User: The target is a CRISPR-associated Cas6 C-terminal domain-containing protein from Eubacteriales, and the binder is a nanobody.

Target: MNLCFHELLFTLQFNQDIPVRQVQSSLAALIANGMTFSEPLKELHQQNIFKPYVFSMPYPLEPDRIYRRGRMYCFNLRTQKLDFALAMKNYLPQAQGNARVVATELRTFSQPHISELISLTPIIVTVDNLCWMPENGIGLLANRLHNNAVKKCKAINAEFIEPEEMFFELVEILNRKPIGVSYKGTTLLGHKVQLKIRPKPWAQQLAVTVLAQGLAEKNSIGFGYCIARR

Starting design: QVQLQESGGGLVQAGGSLRLSCAASGNISFIYMMGWYRQAPGKERELVAGIDYRDYENYADSVKGRFTISRDNAKNTVYLQMNSLKPEDTAVYYCAVDLIGGGAYGDEFEYWGQGTQVTVSS

Folding the sequences together gives this model.
């Protein structure tokens, strides 16, 4: 099985100083604006379905946690869909927002081995219209992370066969208290997790899906961006 | 818990060099960022240099070109090579570690060393 994902590296400059807690919302808006440059992407953005991408926070992080106007930063956008990657490579430099994309680079990775996934942006899991909390139980969280990954994988590969067990052996919560992130006048509460991934081929396929499209919910607004250890 | 052990401070003449080290130990699964801060008498603590998990470096303007940050992932250790030292570099230097990227969302899981004195005589 040939497991591929695509990663865009965008170099950008902000037109104002942006505090770190606001930057996810700013990047989400920029990406959404870029999607308006074609009817298929505009329709995709408007639909209430899984969006096939996830993005990182800009780097490097400033020590005072404020991104500076005019300074160069990079962020990554990942997807398993090459046509989406090519479109965003072309359109995001034309997008309007509080940042300007000045350079783009596209890389394709095939058949990565993933021993662990670590979420660098918080994950969001919704339970009865509220964000998951430890009181809801780690078992519920684990099931939601696995089932979400299966749904994403099946959306790209309808022939994917649901496994009998979770694609990870272990999930750990890395933060002591929920992480609040501002989005459109509300605060979403998330957690950072580490997953130990099974070496089985079907588990690796789900891990690649998560790396490329995000872990858990709300990936199109920046949640669930992961790094992998090989 | 994470423990930071700093070394390499001391007294040096202007124009001289020092190399600071900071080893992180304890229950560490991932280090997002390591860095060096300093505090001179009567002044606020300020960033000197930082290095993140992607090896992106940042430096205070006052030390650019003179100081170099580096790290050894196998030892969970960060280094600060300080060259062309000036009397205004005199301060207590603190190592700092951010394990999970708390800096992206606040100061969660940020650890600090006890500090090591650097004194630059004229």
């Amino acid at each position: 099985m040939n497991l591929c994902f695509h990663e865009l590296l965008f170099t950008l400059q902000f037109n104002q100083d942006i505090p770190v807690r606001q930057v996810q919302s700013s990047l989400a808006a920029l990406i959404a604006n870029g999607m308006t440059f074609s009817e298929p992407l505009k329709e995709l953005h408007q639909q209430n379905i899984f969006k096939p991408y996830v993005f990182s926070m800009p780097y490097p992080l400033e020590p005072d946690r404020i991104y500076r106007r005019g300074r160069m930063y990079c962020f990554n956008l990942r997807t398993q869909k090459l046509d989406f990657a090519l479109a965003m490579k072309n359109y995001l430099p034309q997008a309007q927002g509080n940042a300007r994309v000045v350079a783009t680079e596209l890389r394709t990775f095939s058949q990565p081995h993933i021993s662990e996934l670590i979420s660098l942006t918080p994950i969001i899991v919704t339970v009865d219209n509220l964000c998951w909390m430890p009181e809801n139980g780690i078992g519920l969280l684990a099931n939601r992370l696995h089932n979400n990954a299966v749904k994403k994988c099946k959306a790209i590969n309808a022939e994917f066969i649901e496994p009998e067990e979770m694609f990870f052996e272990l999930v750990e919560i890395l933060n002591r208290k929920p992480i609040g992130v501002s989005y459109k006048g509300t605060t979403l509460l998330g957690h950072k997790v580490q997953l130990k991934i099974r070496p089985k081929p079907w588990a690796q396929q789900l891990a690649v899906t998560v790396l490329a499209q995000g872990l858990a919910e709300k990936n199109s607004i920046g949640f669930g961006y992961c790094i992998a250890r090989r | 818990q994470v423990q930071l052990q700093e070394s390499g401070g001391g007294l040096v003449q202007a124009g001289g060099s020092l190399r600071l080290s900071c080893a992180a130990s304890g229950n560490i699964s991932f280090i997002y960022m390591m860095g060096w801060y300093r505090q001179a008498p009567g002044k606020e603590r300020e960033l000197v240099a930082g290095i993140d998990y992607r090896d992106y470096e940042n430096y205070a303007d006052s030390v650019k070109g003179r100081f170099t940050i580096s790290r050894d992932n196998a030892k969970n250790t960060v280094y600060l090579q300080m060259n062309s030292l000036k009397p205004e570099d005199t301060a207590v230097y603190y190592c700092a570690v951010d394990l999970i990227g708390g800096g992206a969302y606040g100061d969660e899981f940020e650890y600090w060393g006890q500090g090591t004195q650097v004194t630059v005589s004229s």

How does this design sit on the target?

Model: The structures and effects on binding described here are all computed, not measured. Numbering is sequential along each chain, without an antibody scheme.

In CDR1, Phe30 rests on a largely hydrophobic target patch around Ile118 and Ile227. CDR2 meets target Tyr59, and framework Leu47 lies against target Pro63. CDR3 hydrogen-bonds through its backbone to target Lys192 and sets its Tyr105 against target Met57, Pro122 and Val181. This design is our initial reference, the running best against which each trial is compared.

User: What do F30Y and Y56L do?

Model: Binder Phe30 touches target Ile118, Leu120, Ile227 and Arg229, while binder Tyr56 touches target Tyr59. Predicted binding is essentially unchanged, so the reference stays. The new tyrosine keeps all those partners except Leu120, and the leucine still reaches Tyr59, suggesting that both preserve enough packing.

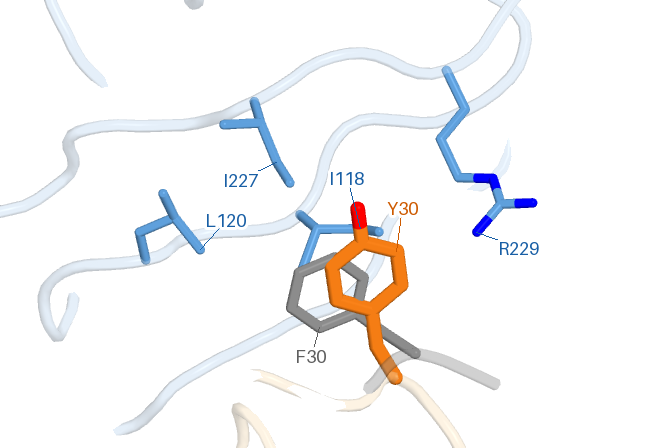
F30Y, with the old side chain gray, the new one orange, and target Ile118, Leu120, Ile227 and Arg229 blue. Each close-up shows one of several predicted models, with close polar atoms joined by dashes; a bond that most other predictions lack is treated as absent in the text.

User: What about Y53N, A104P, F109W and E110D?

Model: Binder Tyr53 lies against target Leu120 and Ile227, binder Ala104 grazes target Val20, Met57 and Leu61, and the other two lack steady contacts. The variant is a poorer predicted binder and cannot be placed reliably. Losing the tyrosine ring or constraining CDR3 with proline could be responsible.

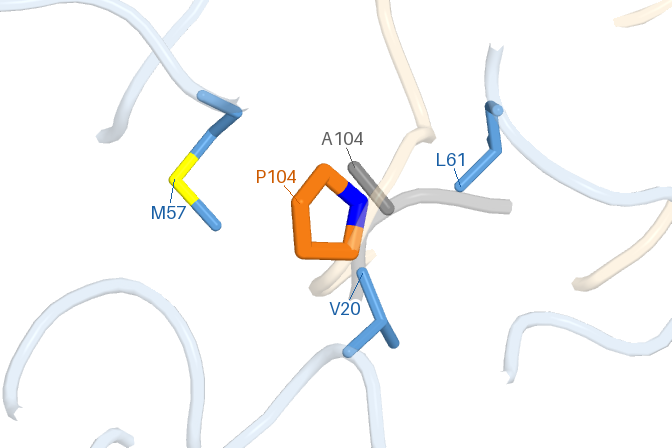
A104P beside target Val20, Met57 and Leu61.

User: And R54L with N58Y?

Model: Binder Arg54 touches target Tyr59 and hydrogen-bonds to target Asn76 and Tyr225. Binder Asn58 bonds to the target's Leu61 backbone and touches its Pro63. The pair is expected to enhance affinity and becomes the reference.

The new side chains keep the packing without those hydrogen bonds, and binder Asp98 gains a salt bridge to target Arg65. Nonpolar contact may suit this surface, though neither substitution can be credited alone.

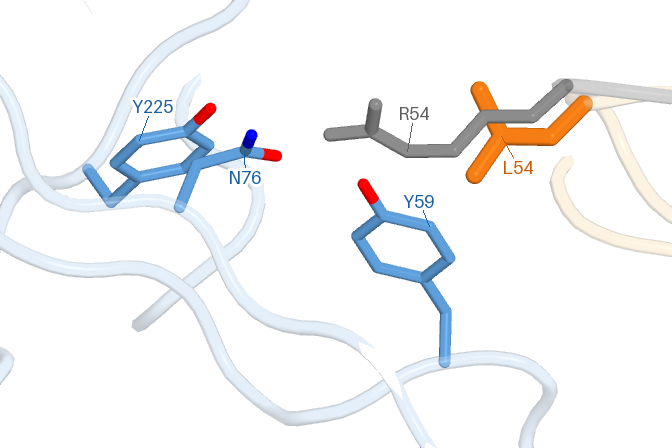
R54L with target Tyr59, Asn76 and Tyr225.

User: How do D98V and D107E fare?

Model: Both original residues meet target Arg65, binder Asp98 by its salt bridge and binder Asp107 by packing. The result is a large predicted loss, with no dependable pose. Disturbing both acidic neighbours of that arginine at once may be costly, or branched valine may alter the loop.

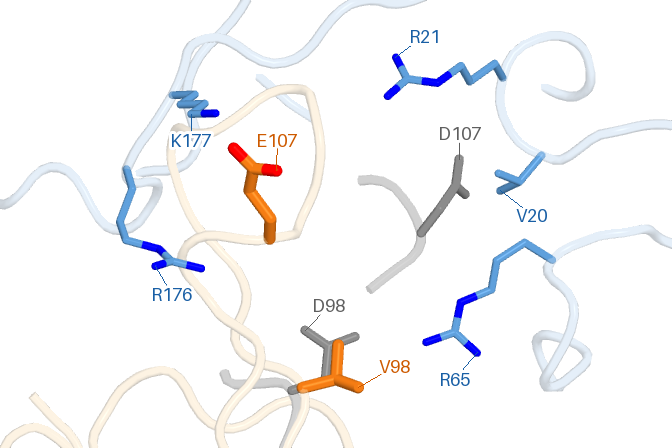
D98V and D107E overlaid on the reference pose, with target Val20, Arg21, Arg65, Arg176 and Lys177.

User: What happens with Y58G, D98A, Y105F and E108D?

Model: Binder Tyr58 touches target Pro63, and binder Asp98 pairs with target Arg65. Binder Tyr105 hydrogen-bonds to target Gln24 and contacts target Pro122, Ile179 and Val181, while binder Glu108 has no steady partner. This is a better predicted binder, and all four substitutions carry forward.

The pose shifts: binder Phe105 settles against target Val20, Arg21 and Met57, and the backbone of binder Gly103 bonds to target Lys192. The other three new residues only brush the target. Dropping the hydroxyl may let the ring find a better seat, although this trial does not isolate that. The Asp98 salt bridge appears dispensable here.

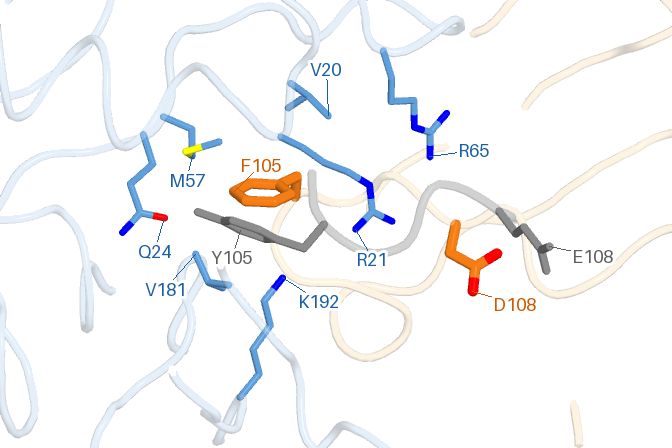
Y105F and E108D among target residues including Val20, Arg21, Gln24, Met57 and Arg65.

User: What of F30N, L54M, Y56P and G101R?

Model: Binder Phe30 covers target Ile118, Ile227 and Arg229. Binder Leu54 and Tyr56 share target Tyr59, and binder Gly101 skims the target loop around Asn175. These substitutions are expected to reduce affinity.

The nanobody adopts a different pose, with its Met54 at target Arg21 and Pro122 and the other new residues making little or no contact. Removing two aromatic rings plausibly undermines the earlier arrangement.

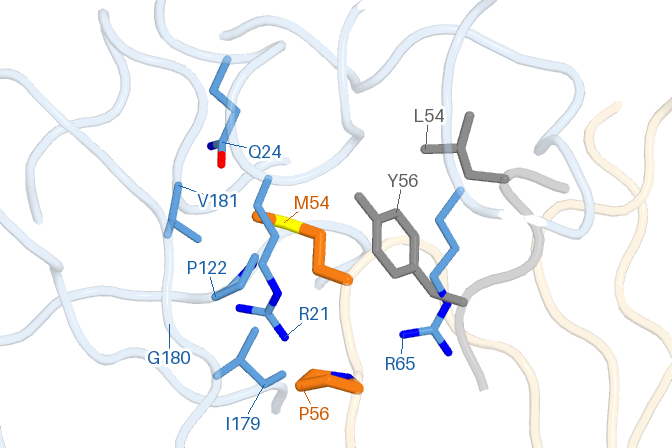
L54M and Y56P, with the old binder overlaid on the new pose, near target Arg21, Arg65 and Pro122.

User: And I100V with A104F?

Model: Binder Ile100 touches target Leu120, Leu174 and Lys192, and binder Ala104 touches target Pro122. Both bond to that lysine through their backbones. The pair brings a predicted gain and becomes the reference.

Both backbone bonds survive. The valine gives up Leu174, while the phenylalanine spreads across target Gln24, Met57, Pro122 and Val181. Its ring probably fills a mostly hydrophobic space that alanine leaves open, though the valine may also contribute.

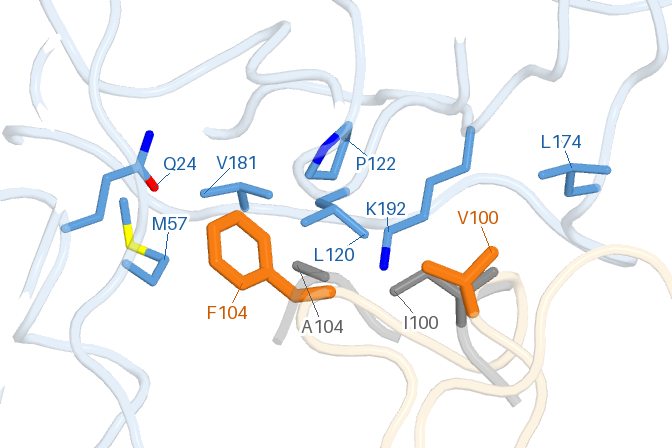
A104F and I100V with target Gln24, Met57, Leu120, Pro122, Leu174, Val181 and Lys192.

User: What do Y53F and Y56L give?

Model: Binder Tyr53 rests on target Leu120, and binder Tyr56 on target Tyr59 and Pro60. The variant is a far poorer predicted binder, with no reliable placement. Y56L is tolerated alongside F30Y in the starting design, so perhaps the Tyr53 hydroxyl matters, or the current pose depends more on Tyr56. The contacts do not settle which.

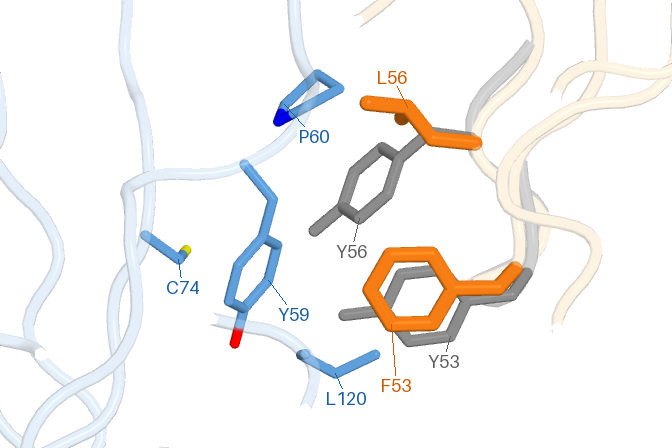
Y53F and Y56L overlaid on the reference pose, with target Tyr59, Pro60, Cys74 and Leu120.

User: How about G58Y and G102E?

Model: Neither glycine has a steady target contact. Replacing them gives a predicted loss. The tyrosine reaches target Pro63 and the glutamate grazes target Leu174 and Arg176, but binder Phe104 loses target Gln24. The added side chains may disturb how the loops sit.

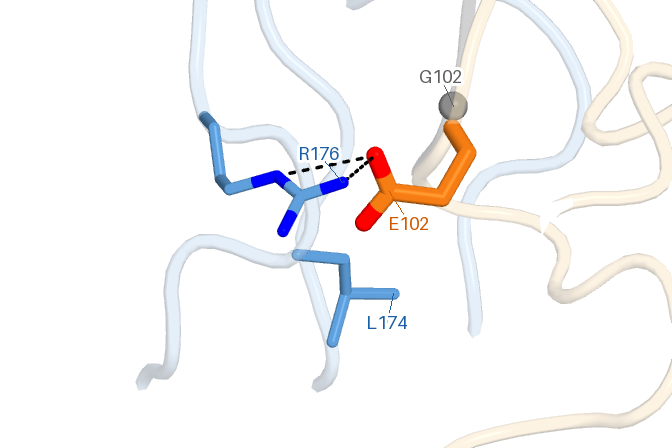
G102E near target Leu174 and Arg176.

User: What if G102E comes with L99N?

Model: Binder Leu99, like Gly102, has no consistent partner on the target. This pair is expected to reduce affinity sharply. The asparagine gains no steady contact, and the glutamate forms a salt bridge to target Arg176. However, binder Gly103 loses its bond to target Lys192, and binder Phe104 loses target Gln24 and Met57. CDR3 seems to be reshaped unfavorably.

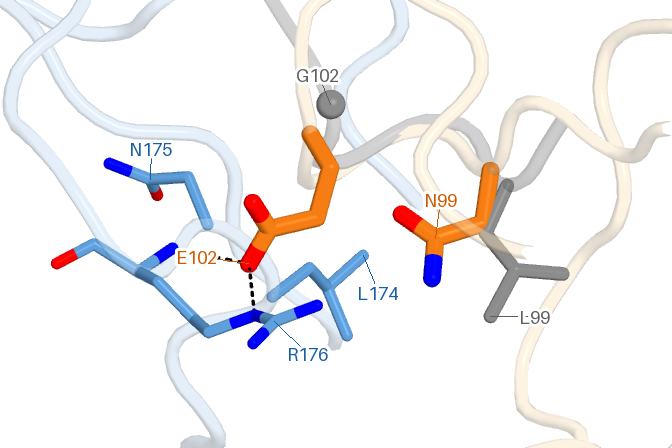
G102E and L99N with target Leu174, Asn175 and Arg176.

User: And G102E with S29R?

Model: Binder Ser29 bonds through its backbone to target Arg229, while the glycine has no steady partner. There is a large predicted loss. The new arginine forms a salt bridge with target Glu172, as does the glutamate with target Arg176. Yet hydrogen bonds disappear between binder Val100 and target Lys192, and between binder Tyr111 and target Arg176. The new charge pairs may not repay the cost of shedding water and disrupting those bonds.

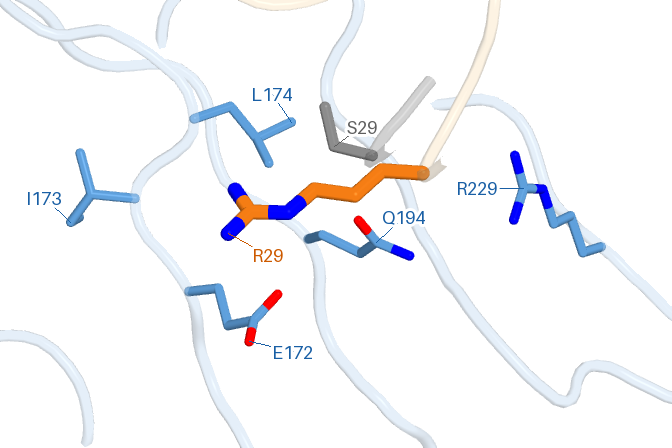
S29R with target Glu172, Ile173, Leu174, Gln194 and Arg229.

User: What comes of G58Y with F105L?

Model: Binder Gly58 makes no steady contact, and binder Phe105 sits against target Val20, Met57 and Leu61. This is a much poorer predicted binder. The pose shifts, with the tyrosine engaging target Leu61 and Pro63 and the leucine moving to target Pro63, Asp64 and Arg65. Binder Gly103 also loses its bond to target Lys192. Leucine may be too small to hold the ring's place, or the tyrosine may push the binder aside.

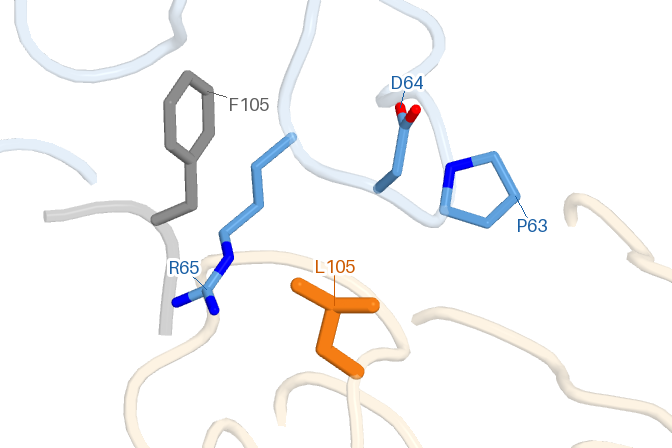
F105L, with the old binder overlaid on the new pose, beside target Pro63, Asp64 and Arg65.

User: What about Y56G, L99T, G101A and F105R?

Model: Binder Tyr56 covers target Tyr59 and Pro60, and binder Phe105 covers target Val20, Met57 and Leu61. The other two make little or no contact. A steep predicted loss follows, and the pose is uncertain. One likely cause is stripping away one ring while replacing another with a charge at a hydrophobic patch.

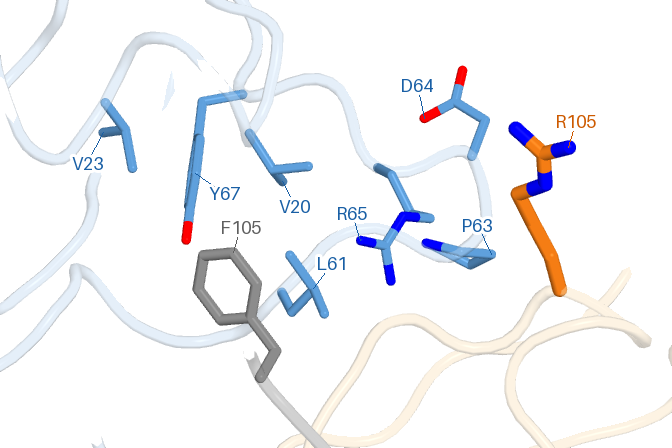
F105R overlaid on the reference pose, near target Val20, Val23, Leu61, Arg65 and Tyr67.

User: How do F30Q and Y56W do?

Model: Binder Phe30 meets target Ile118, Ile227 and Arg229, and binder Tyr56 meets target Tyr59 and Pro60. The substitutions are expected to reduce affinity greatly, and no trustworthy pose emerges. Polar glutamine probably suits the isoleucines poorly, and tryptophan may be too bulky for its site.

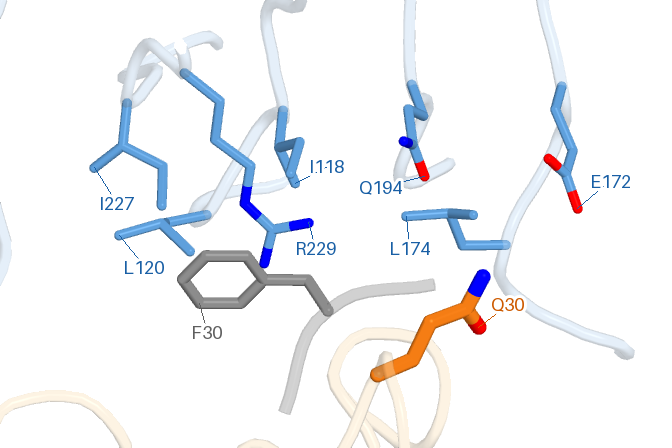
F30Q among target residues including Ile118, Leu120, Ile227 and Arg229.

User: And F104L with Y111Q?

Model: Binder Phe104 contacts target Gln24, Met57, Pro122 and Val181, while binder Tyr111 hydrogen-bonds to target Arg176. The predicted loss is large, leaving the placement unresolved. Leucine may fill the space less well, and glutamine may not reach the arginine, but their effects cannot be separated.

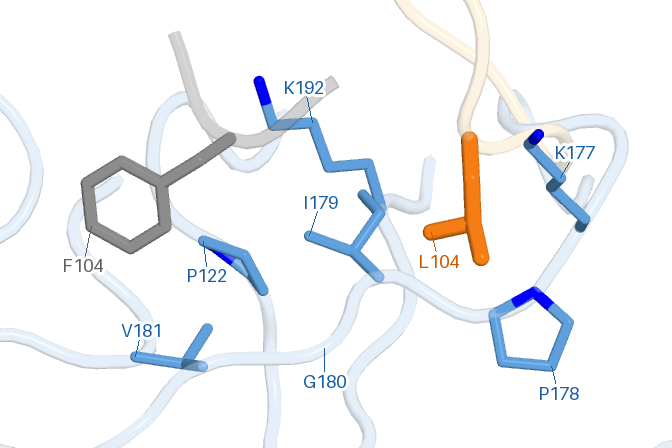
F104L overlaid on the reference pose, near target Pro122, Ile179, Val181 and Lys192.

User: Which design comes out best overall?

Model: The reference established by I100V and A104F is best. It also carries R54L, N58G, D98A, Y105F and E108D, and is a far better predicted binder than the start, with a confidently modelled interface.

Its sequence is: QVQLQESGGGLVQAGGSLRLSCAASGNISFIYMMGWYRQAPGKERELVAGIDYLDYEGYADSVKGRFTISRDNAKNTVYLQMNSLKPEDTAVYYCAVALVGGGFFGDDFEYWGQGTQVTVSS

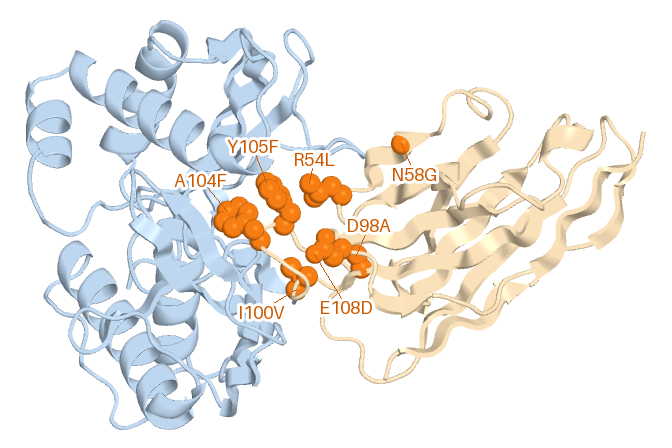
The final complex, with the target pale blue, the binder pale orange and side chains that differ from the start as orange spheres.

User: What does this target want from a binder?

Model: Since the substitutions come in groups, preferences at single positions are inferences. The predictions favor two phenylalanines in CDR3: Phe104 against target Met57, Pro122 and Val181, and Phe105 against target Val20, Met57 and Leu61. They also favor a loop shape that offers the backbones of binder Val100, Gly103 and Phe104 to target Lys192. Binder Asp107 and Tyr111 supply polar partners for target Arg65 and Arg176, respectively.

Elsewhere, they favor an aromatic residue at binder position 30 for target Ile118 and Ile227, binder Tyr53 on target Leu120, and binder Leu54 and Tyr56 around target Tyr59.

They argue against smaller or more polar replacements for those rings and, in this pose, against putting tyrosine at binder position 58 or glutamate at 102. New salt bridges bring no predicted benefit where CDR3 loses its packing or backbone hydrogen bonds.